A nanobody against the acidic, helical face of a bacterial STAS/SEC14 domain

The target is a STAS/SEC14 domain-containing protein from bacteria, and the site considered here sets two demands at once. Its helices carry many acidic side chains, which invite positive charge, but between them lie greasy or aromatic residues that call for close, nonpolar contact. A binder has to serve both without crowding either. The binder is a nanobody, and both chains are numbered sequentially along the sequences shown.

Target sequence: MLEHGSFSMEINAQTLIIRCYGAWNIQTVIRMCQEYKEHVNSISDSPWACLVDFTQWELSTPEMWEHIDELNEWGNANNQKFEAVVCSLSIQKHLMEISHDVLTNVDARFFDNLTQAYEWLDEVGVYQQ
Starting nanobody sequence: EVQLVESGGGLVQTGGSLRLSCTASGSISSFRGMGWYRQVPGTQYELVAGITSRGKIAYEDSVKGRFTISRDNAKNTLYLQMNSLKPEDTGMYYCAGVRGGVYKWSWGQGTQVTVSS

This is the structural model for those sequences.
Amino acid sequence: MLEHGSFSMEINAQTLIIRCYGAWNIQTVIRMCQEYKEHVNSISDSPWACLVDFTQWELSTPEMWEHIDELNEWGNANNQKFEAVVCSLSIQKHLMEISHDVLTNVDARFFDNLTQAYEWLDEVGVYQQ
Amino acid sequence: EVQLVESGGGLVQTGGSLRLSCTASGSISSFRGMGWYRQVPGTQYELVAGITSRGKIAYEDSVKGRFTISRDNAKNTLYLQMNSLKPEDTGMYYCAGVRGGVYKWSWGQGTQVTVSS
Repeated sequence: MLEHGSFSMEINAQTLIIRCYGAWNIQTVIRMCQEYKEHVNSISDSPWACLVDFTQWELSTPEMWEHIDELNEWGNANNQKFEAVVCSLSIQKHLMEISHDVLTNVDARFFDNLTQAYEWLDEVGVYQQ
Repeated sequence: EVQLVESGGGLVQTGGSLRLSCTASGSISSFRGMGWYRQVPGTQYELVAGITSRGKIAYEDSVKGRFTISRDNAKNTLYLQMNSLKPEDTGMYYCAGVRGGVYKWSWGQGTQVTVSS
């Protein structure tokens, strides 16, 4: 079944940056969760962060959020300490707030723009500007 | 397990109003998030309006100012007041939510909303 929407990932210091594009179907969600863990494995021996860039993301199938809850529990158990989220839509923020309930060991914050998110991650020592 | 049952859909002309109700078989105060989703023909489901356990409310941009989500915890009912309806609002509307301590979302069967021009 064909994927819809896309993403990219990169590591900067101890931060995984995920850039999300368009509207996702479940195939894109599943591949994202797999690649997320593959990237994080290189940094997960120490405290790490995720930056979620939703500025060009629309939304996803609702089944995504079951997968995200599992991924967040994995991050919680594997040294995640910070998460920064930049949303373009209030619905995106709403769904992420619900998913963040699973992140009991993570300082999760929302920012108005990427510059503010980068500044915070640099301030807490997981991102190099 | 909490069951969700929607009602209030129907056929309405452009500019009209509908009120959707979603009745839960148990306490809705235990949901960490609830909302109304719609499936527009030819697209994926989208969240139209949501409410968290703390009462934070969010709307999709295209319905903001026209739709109002609310809940009545005593009646275990979630509502969606839909005003100034447009043909683009046509779709199957689902009540959905996720309880604290679990990952699996509860979904209703859906109620059809059709807005004619």

In the starting model, the nanobody's Arg32 forms a salt bridge with the target's Asp69, and its Lys56 forms one with the target's Glu97. Tyr103 lies against the target's Asp69, Glu70 and Glu73 and hydrogen-bonds to Glu73, while Trp105 covers the target's Trp65. Framework residues Tyr37, Tyr45 and Trp107 gather around the target's Pro62, and Leu47 meets its Ile91 and Leu95. All structures and binding changes described here are computed by a model that judges predicted interfaces; none is measured. Each variant is compared with the parent sequence, meaning the best design so far.

The first variant carries threonine in place of Gly50 and phenylalanine in place of Tyr59, both in CDR2. The result is a large predicted loss, and the parent sequence stays unchanged. In the parent, Gly50 only grazes the target's His94, and Tyr59 makes a backbone hydrogen bond to the target's Ser90. The model finds no reliable placement for the variant, so its contacts cannot be read. Added bulk at Gly50 may be a cause, though the two mutations are not separated.

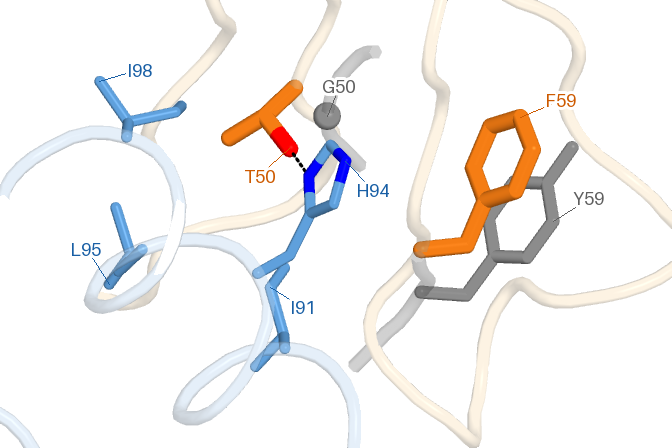
The mutations Gly50 to threonine and Tyr59 to phenylalanine, near the target's Ile91, His94, Leu95 and Ile98; old side chains are gray, new ones orange and target residues blue. Here and below, any dashes link polar atoms that lie close in one sampled model; only those that persist from model to model count as bonds in the text.

The next variant has isoleucine in place of Gly33 in CDR1 and lysine in place of Tyr103 in CDR3. It is predicted to weaken binding greatly, and neither mutation is kept. Tyr103 sits among the target's acidic Asp69, Glu70 and Glu73, where a positive charge looks reasonable on paper. The variant has no dependable modelled pose, so the contacts do not show why it fails or which mutation matters more.

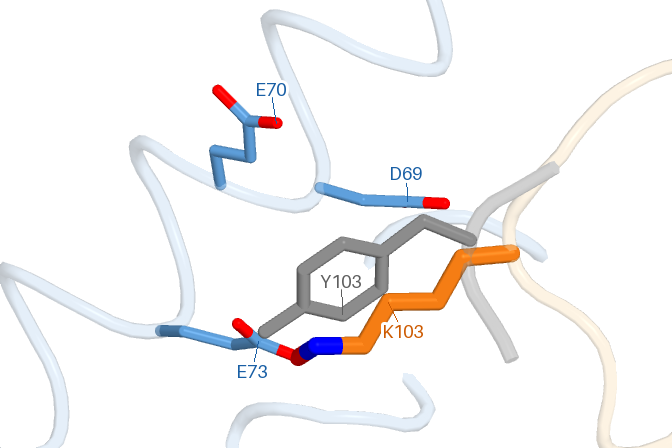
Lysine in place of Tyr103, with the target's Asp69, Glu70 and Glu73.

Phenylalanine in place of Gly33 is then combined with valine in place of Ala58, a CDR2 residue. Binding is again predicted to fall sharply, and the parent sequence stands. Ala58 rests on the target's His94, while Gly33 lies lightly against the target's Ile98. Both replacements are larger, so crowding is a plausible reason, but the interface is not confidently modelled.

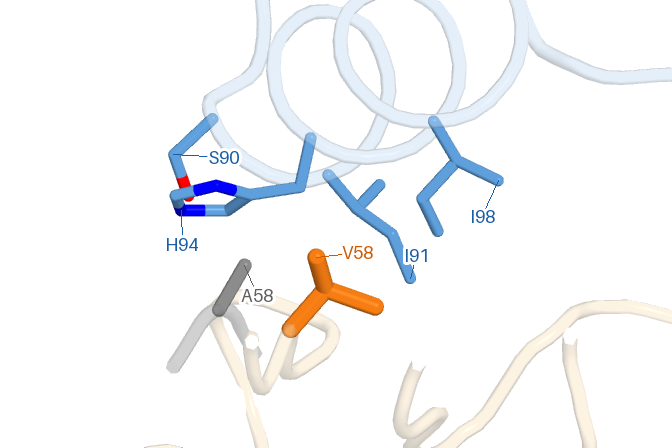
Valine in place of Ala58, with the target's Ser90, Ile91, His94 and Ile98.

One mutation stands alone in the following variant: phenylalanine in place of Tyr103. It brings a predicted gain and is carried forward into the parent sequence. The new ring still lies against the target's Asp69, Glu70 and Glu73, but the hydrogen bond to Glu73 is gone. The likely inference is that the aromatic contact matters more here than the hydroxyl, whose polar group may be costly to bury.

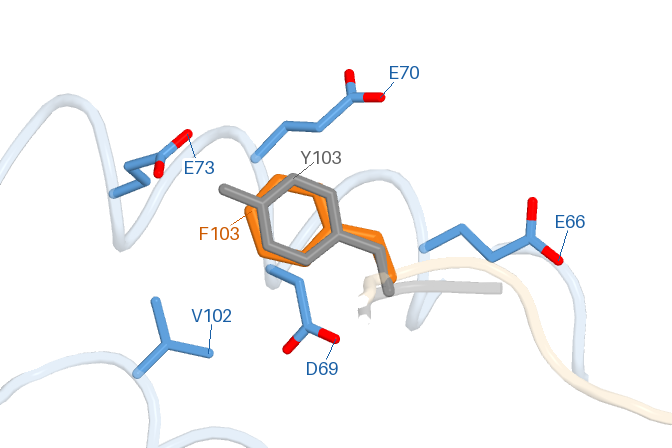
Phenylalanine in place of Tyr103, with the target's Glu66, Asp69, Glu70, Glu73 and Val102.

Glutamine in place of Gly50 comes next, together with phenylalanine in place of Trp105 in CDR3. This pair gives a large predicted loss and is dropped. In the parent, Trp105 covers the target's Trp65 and makes a backbone hydrogen bond to the target's Glu66. Phenylalanine offers a smaller aromatic surface, which may contribute, but the variant has no trustworthy pose and the change at Gly50 confounds the reading.

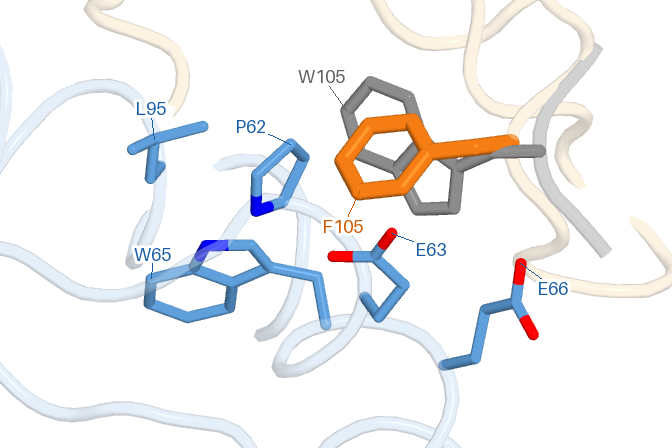
Phenylalanine in place of Trp105, laid onto the earlier design's pose, with the target's Pro62, Glu63, Trp65, Glu66 and Leu95.

Serine in place of Ile51 in CDR2 and lysine in place of Phe103 form the next variant. It is predicted to bind far more weakly, so the parent sequence remains. Position 51 keeps its slight touch on the target's His94. Lys103 now lies along the target's Glu66 and Glu70, losing Phe103's contacts with Asp69 and Glu73, and no salt bridge appears. The lost aromatic surface probably outweighs the attraction of opposite charge, although the serine may add to the loss.

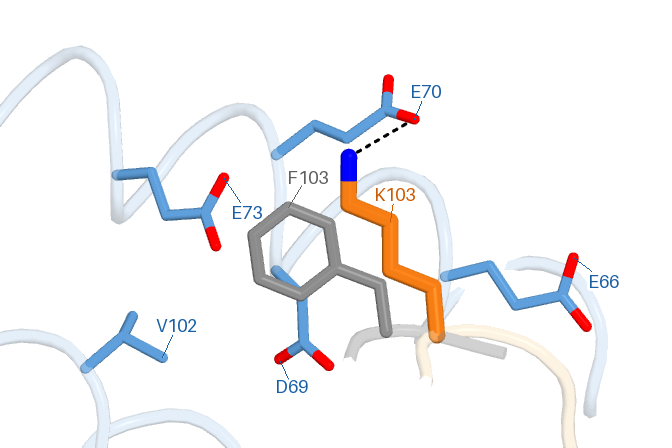
Lysine in place of Phe103, with the target's Glu66, Asp69, Glu70, Glu73 and Val102.

CDR2 is changed twice in a variant with proline in place of Gly50 and tryptophan in place of Tyr59. A large predicted loss follows, and both mutations are discarded. Tyr59's hydrogen bond to the target's Ser90 comes from its backbone, so a new side chain would not remove it directly. Proline is rigid and may disturb the loop, but without a confident interface this remains a guess.

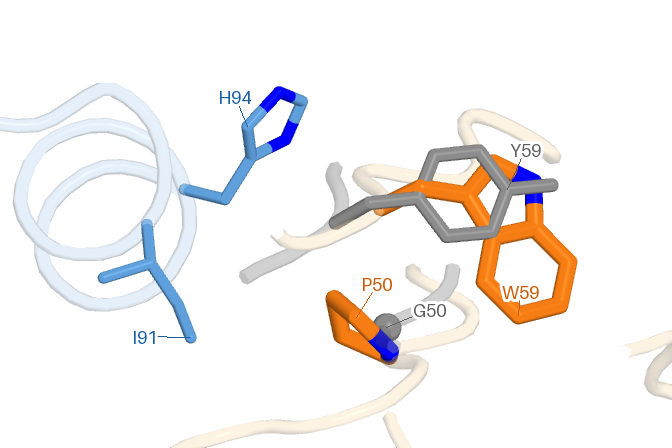
Proline in place of Gly50 and tryptophan in place of Tyr59, with the target's Ile91 and His94.

Tryptophan in place of Gly33 is paired with asparagine in place of Phe103. Predicted binding drops steeply, and the parent sequence is retained. Asparagine is polar and lacks the ring that Phe103 lays against the target's Asp69, Glu70 and Glu73, while tryptophan adds much bulk where glycine had almost none. Either could be responsible; the model does not settle on a binding pose.

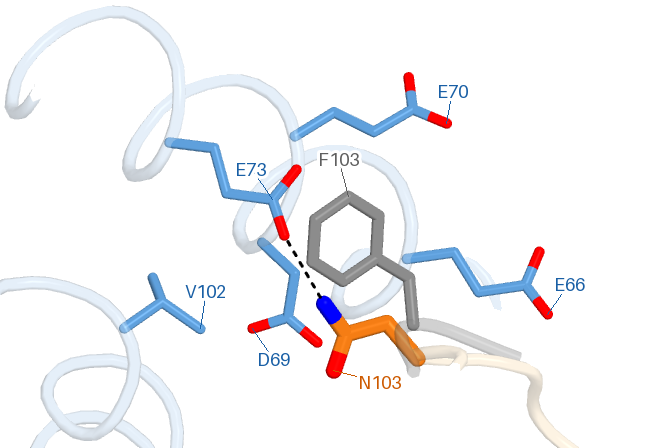
Asparagine in place of Phe103, with the target's Glu66, Asp69, Glu70, Glu73 and Val102.

Two CDR3 mutations follow: tyrosine in place of Gly100 and glutamate in place of Val102. Together they are predicted to strengthen binding, and both are carried forward. Tyr100 only skims the target's Asp101, and Glu102 lightly touches the target's Asp69, a neighbor of like charge. The larger changes lie elsewhere: the nanobody's Arg54 gains a salt bridge with the target's Asp101, Ile51 gains a backbone hydrogen bond to His94, and Phe103 reaches Glu66, while Trp105 loses its backbone hydrogen bond to Glu66. The gain therefore seems more likely to come from this rearrangement than from direct contacts of the new side chains.

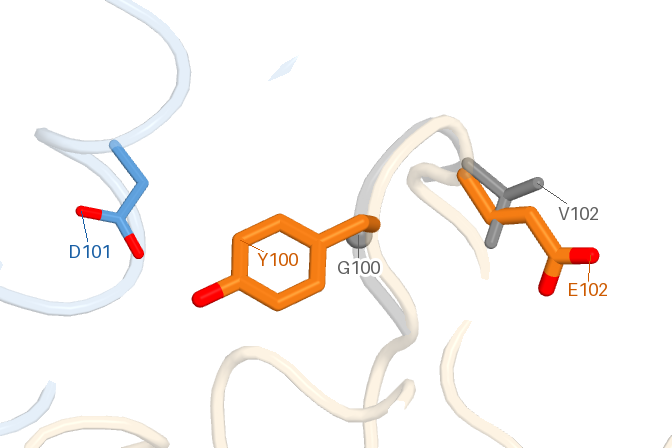
Tyrosine in place of Gly100 and glutamate in place of Val102, with the target's Asp101.

In CDR2, valine in place of Ile51 accompanies glutamine in place of Lys56. The pair produces a predicted loss and is not kept. Val51 loses the backbone hydrogen bond to the target's His94, and Gln56 gives up the salt bridge with the target's Glu97 for faint contact. The nanobody's Lys104 gains a salt bridge with the target's Glu66, which evidently does not compensate. How much each mutation contributes is unresolved.

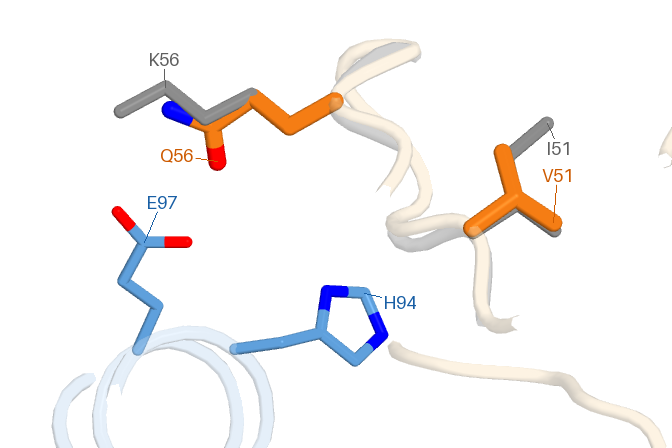
Valine in place of Ile51 and glutamine in place of Lys56, with the target's His94 and Glu97.

Glutamate in place of Tyr100 is tested with tyrosine in place of Trp105. Binding is predicted to weaken greatly, leaving the parent sequence as it was. Trp105 now rests on the target's Leu95 and Ile98; Tyr105 instead meets Trp65 and regains the backbone hydrogen bond to Glu66. Glu100 has no steady contact. Loss of tryptophan's broad nonpolar surface over Leu95 and Ile98 is a reasonable explanation, though the added negative charge near an acidic site may also hurt.

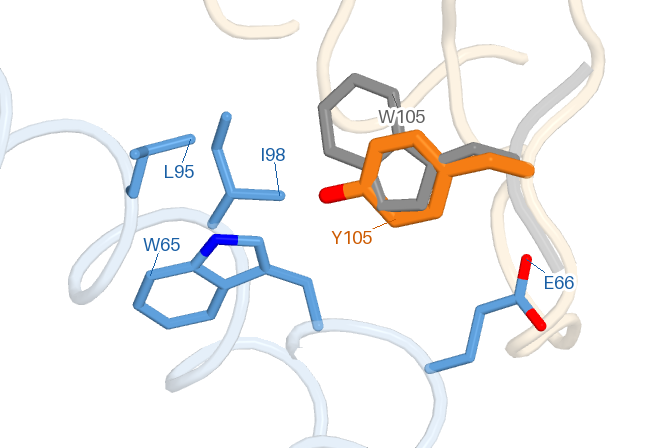
Tyrosine in place of Trp105, with the target's Trp65, Glu66, Leu95 and Ile98.

Glutamine replaces both Arg32 in CDR1 and Arg54 in CDR2. This variant suffers a large predicted loss, and the arginines stay. Arg32 pairs with the target's Asp69 and also hydrogen-bonds to the backbone of Ile98, while Arg54 pairs with Asp101. Glutamine is polar but uncharged, so it cannot form either salt bridge. That fits the result, even though no confident pose is available and the two losses cannot be ranked.

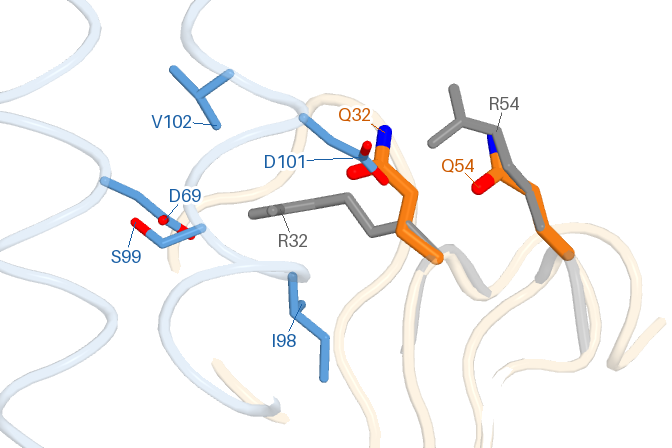
Glutamine in place of Arg32 and Arg54, laid onto the earlier design's pose, with the target's Asp69, Ile98, Ser99, Asp101 and Val102.

Threonine in place of Gly50 returns, now alongside asparagine in place of Lys56. The outcome is another large predicted loss, with no change to the parent sequence. Asparagine cannot maintain Lys56's salt bridge with the target's Glu97, but threonine at position 50 also accompanied an earlier failure. Crowding at Gly50 is thus a possible cause, though the unreliable pose offers no direct support.

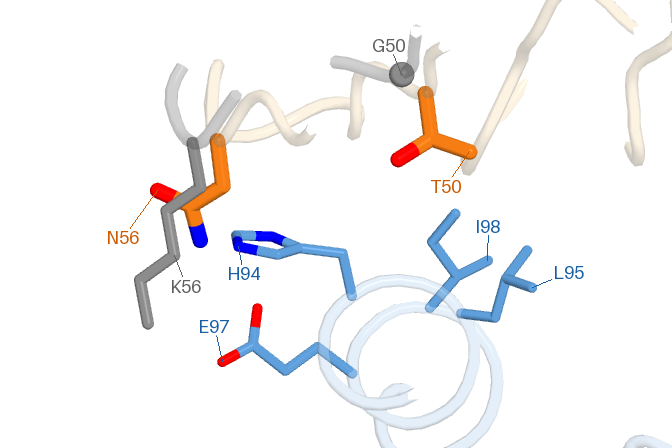
Threonine in place of Gly50 and asparagine in place of Lys56, with the target's His94, Leu95, Glu97 and Ile98.

Glycine in place of Thr52 in CDR2 is joined by histidine in place of Phe103. Binding is predicted to weaken, and the pair is set aside. His103 hydrogen-bonds to the target's Glu73 but loses contact with Glu66, Glu70 and Val102. Elsewhere, Arg54's salt bridge and Ile51's backbone hydrogen bond disappear, though Ser53 gains a hydrogen bond to Asp101. Histidine's smaller, more polar ring probably suits this contact less well than phenylalanine.

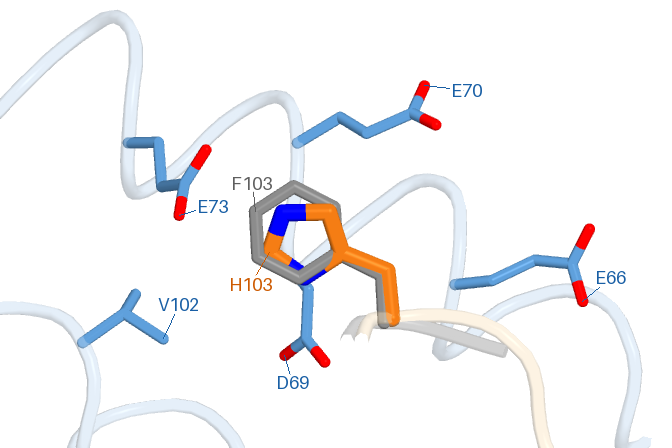
Histidine in place of Phe103, with the target's Glu66, Asp69, Glu70, Glu73 and Val102.

Glycine in place of Ser53 and asparagine in place of Lys56 make up the next CDR2 variant. It shows a predicted gain, and both mutations join the parent sequence. The contacts do not explain this. Position 53 has no steady contact before or after, Asn56 only brushes the target's His94 and Glu97, and the salt bridges from Lys56 and Arg54 are both absent. Phe103 also leaves Glu66. At the least, the Lys56 salt bridge appears dispensable in this setting.

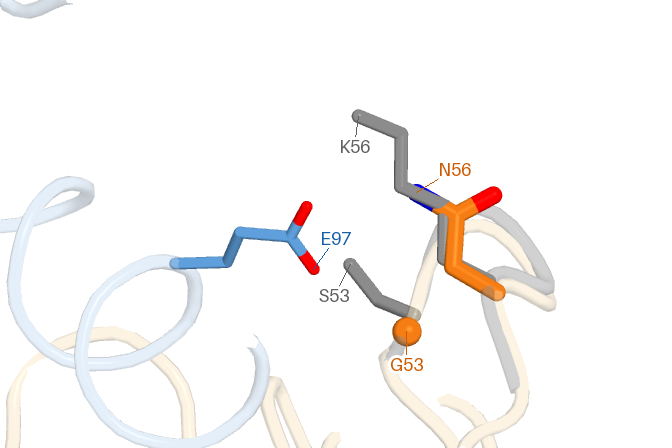
Glycine in place of Ser53 and asparagine in place of Lys56, with the target's Glu97.

Methionine in place of Gly33 is combined with tyrosine in place of Asn56. A steep predicted loss results, and the parent sequence is unchanged. Both positions make only light contact in the parent, Gly33 with the target's Ile98 and Asn56 with its His94 and Glu97. Two larger side chains may not fit, but the model gives no secure interface from which to tell.

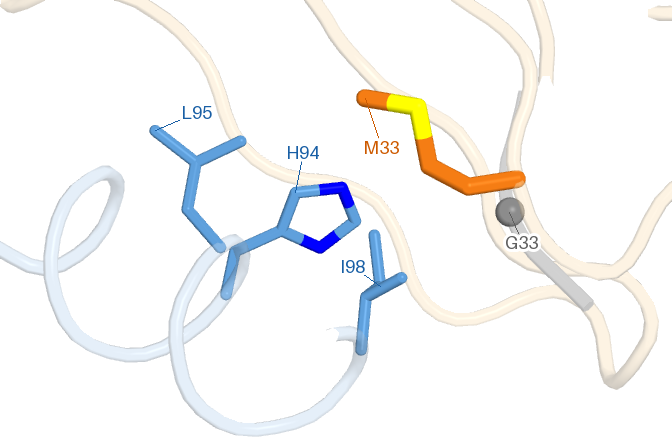
Methionine in place of Gly33, with the target's His94, Leu95 and Ile98.

Asparagine in place of Thr52 is tried with threonine in place of Phe103. The pair is predicted to weaken binding and is not carried forward. Asn52 keeps the same light contacts, whereas Thr103 retains the target's Asp69 and Glu70 but loses Glu73 and Val102. Trp105 also leaves Ile98, and the return of Arg54's salt bridge with Asp101 does not offset the change. Threonine's small, nonaromatic side chain is the likelier weakness.

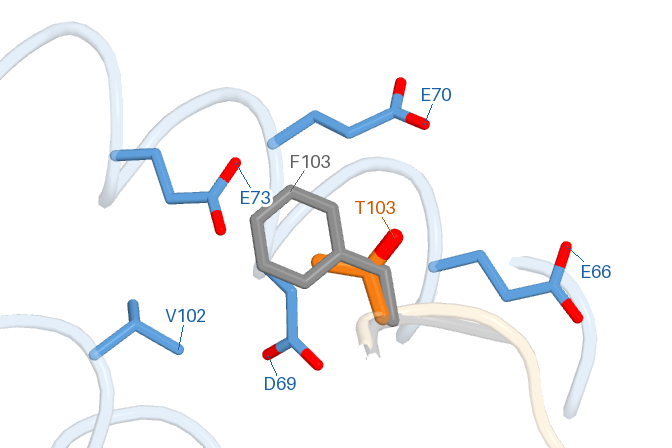
Threonine in place of Phe103, with the target's Glu66, Asp69, Glu70, Glu73 and Val102.

The best design is therefore the parent sequence that holds phenylalanine at 103, tyrosine at 100, glutamate at 102, glycine at 53 and asparagine at 56. Its predicted gain over the starting nanobody is large, and its interface is modelled with confidence.

Final nanobody sequence: EVQLVESGGGLVQTGGSLRLSCTASGSISSFRGMGWYRQVPGTQYELVAGITGRGNIAYEDSVKGRFTISRDNAKNTLYLQMNSLKPEDTGMYYCAGVRYGEFKWSWGQGTQVTVSS

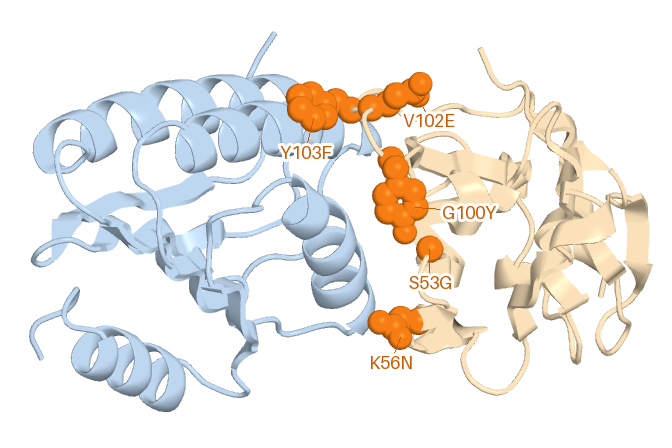
The whole final complex, with the target in pale blue, the nanobody in pale orange and the side chains that differ from the start shown as orange spheres.

Taken together, the predictions favor a binder that places a flat aromatic side chain at position 103, against the target's Asp69, Glu70, Glu73 and Val102. Phenylalanine is preferred to tyrosine in a direct comparison; lysine, asparagine, histidine and threonine all accompany losses, though always with a second mutation. Acidic neighbors alone are thus a poor reason to put a lysine there. Position 105 seems to want tryptophan, which ends on the target's Ile98, since phenylalanine and tyrosine both appear in much weaker variants.

Positive charge looks more useful at Arg32, which pairs with Asp69. Arg54 is less certain, because its salt bridge is absent from the final model, and it was replaced only together with Arg32. Lys56 can give way to asparagine when Ser53 becomes glycine, but this does not make every substitution at 56 safe. The predictions also advise keeping glycine at 33 and 50: every larger residue tried at either position coincides with a large loss, always in a pair. The framework contacts with Pro62, Ile91 and Leu95 persist from start to finish and are worth preserving, although they were never tested by mutation.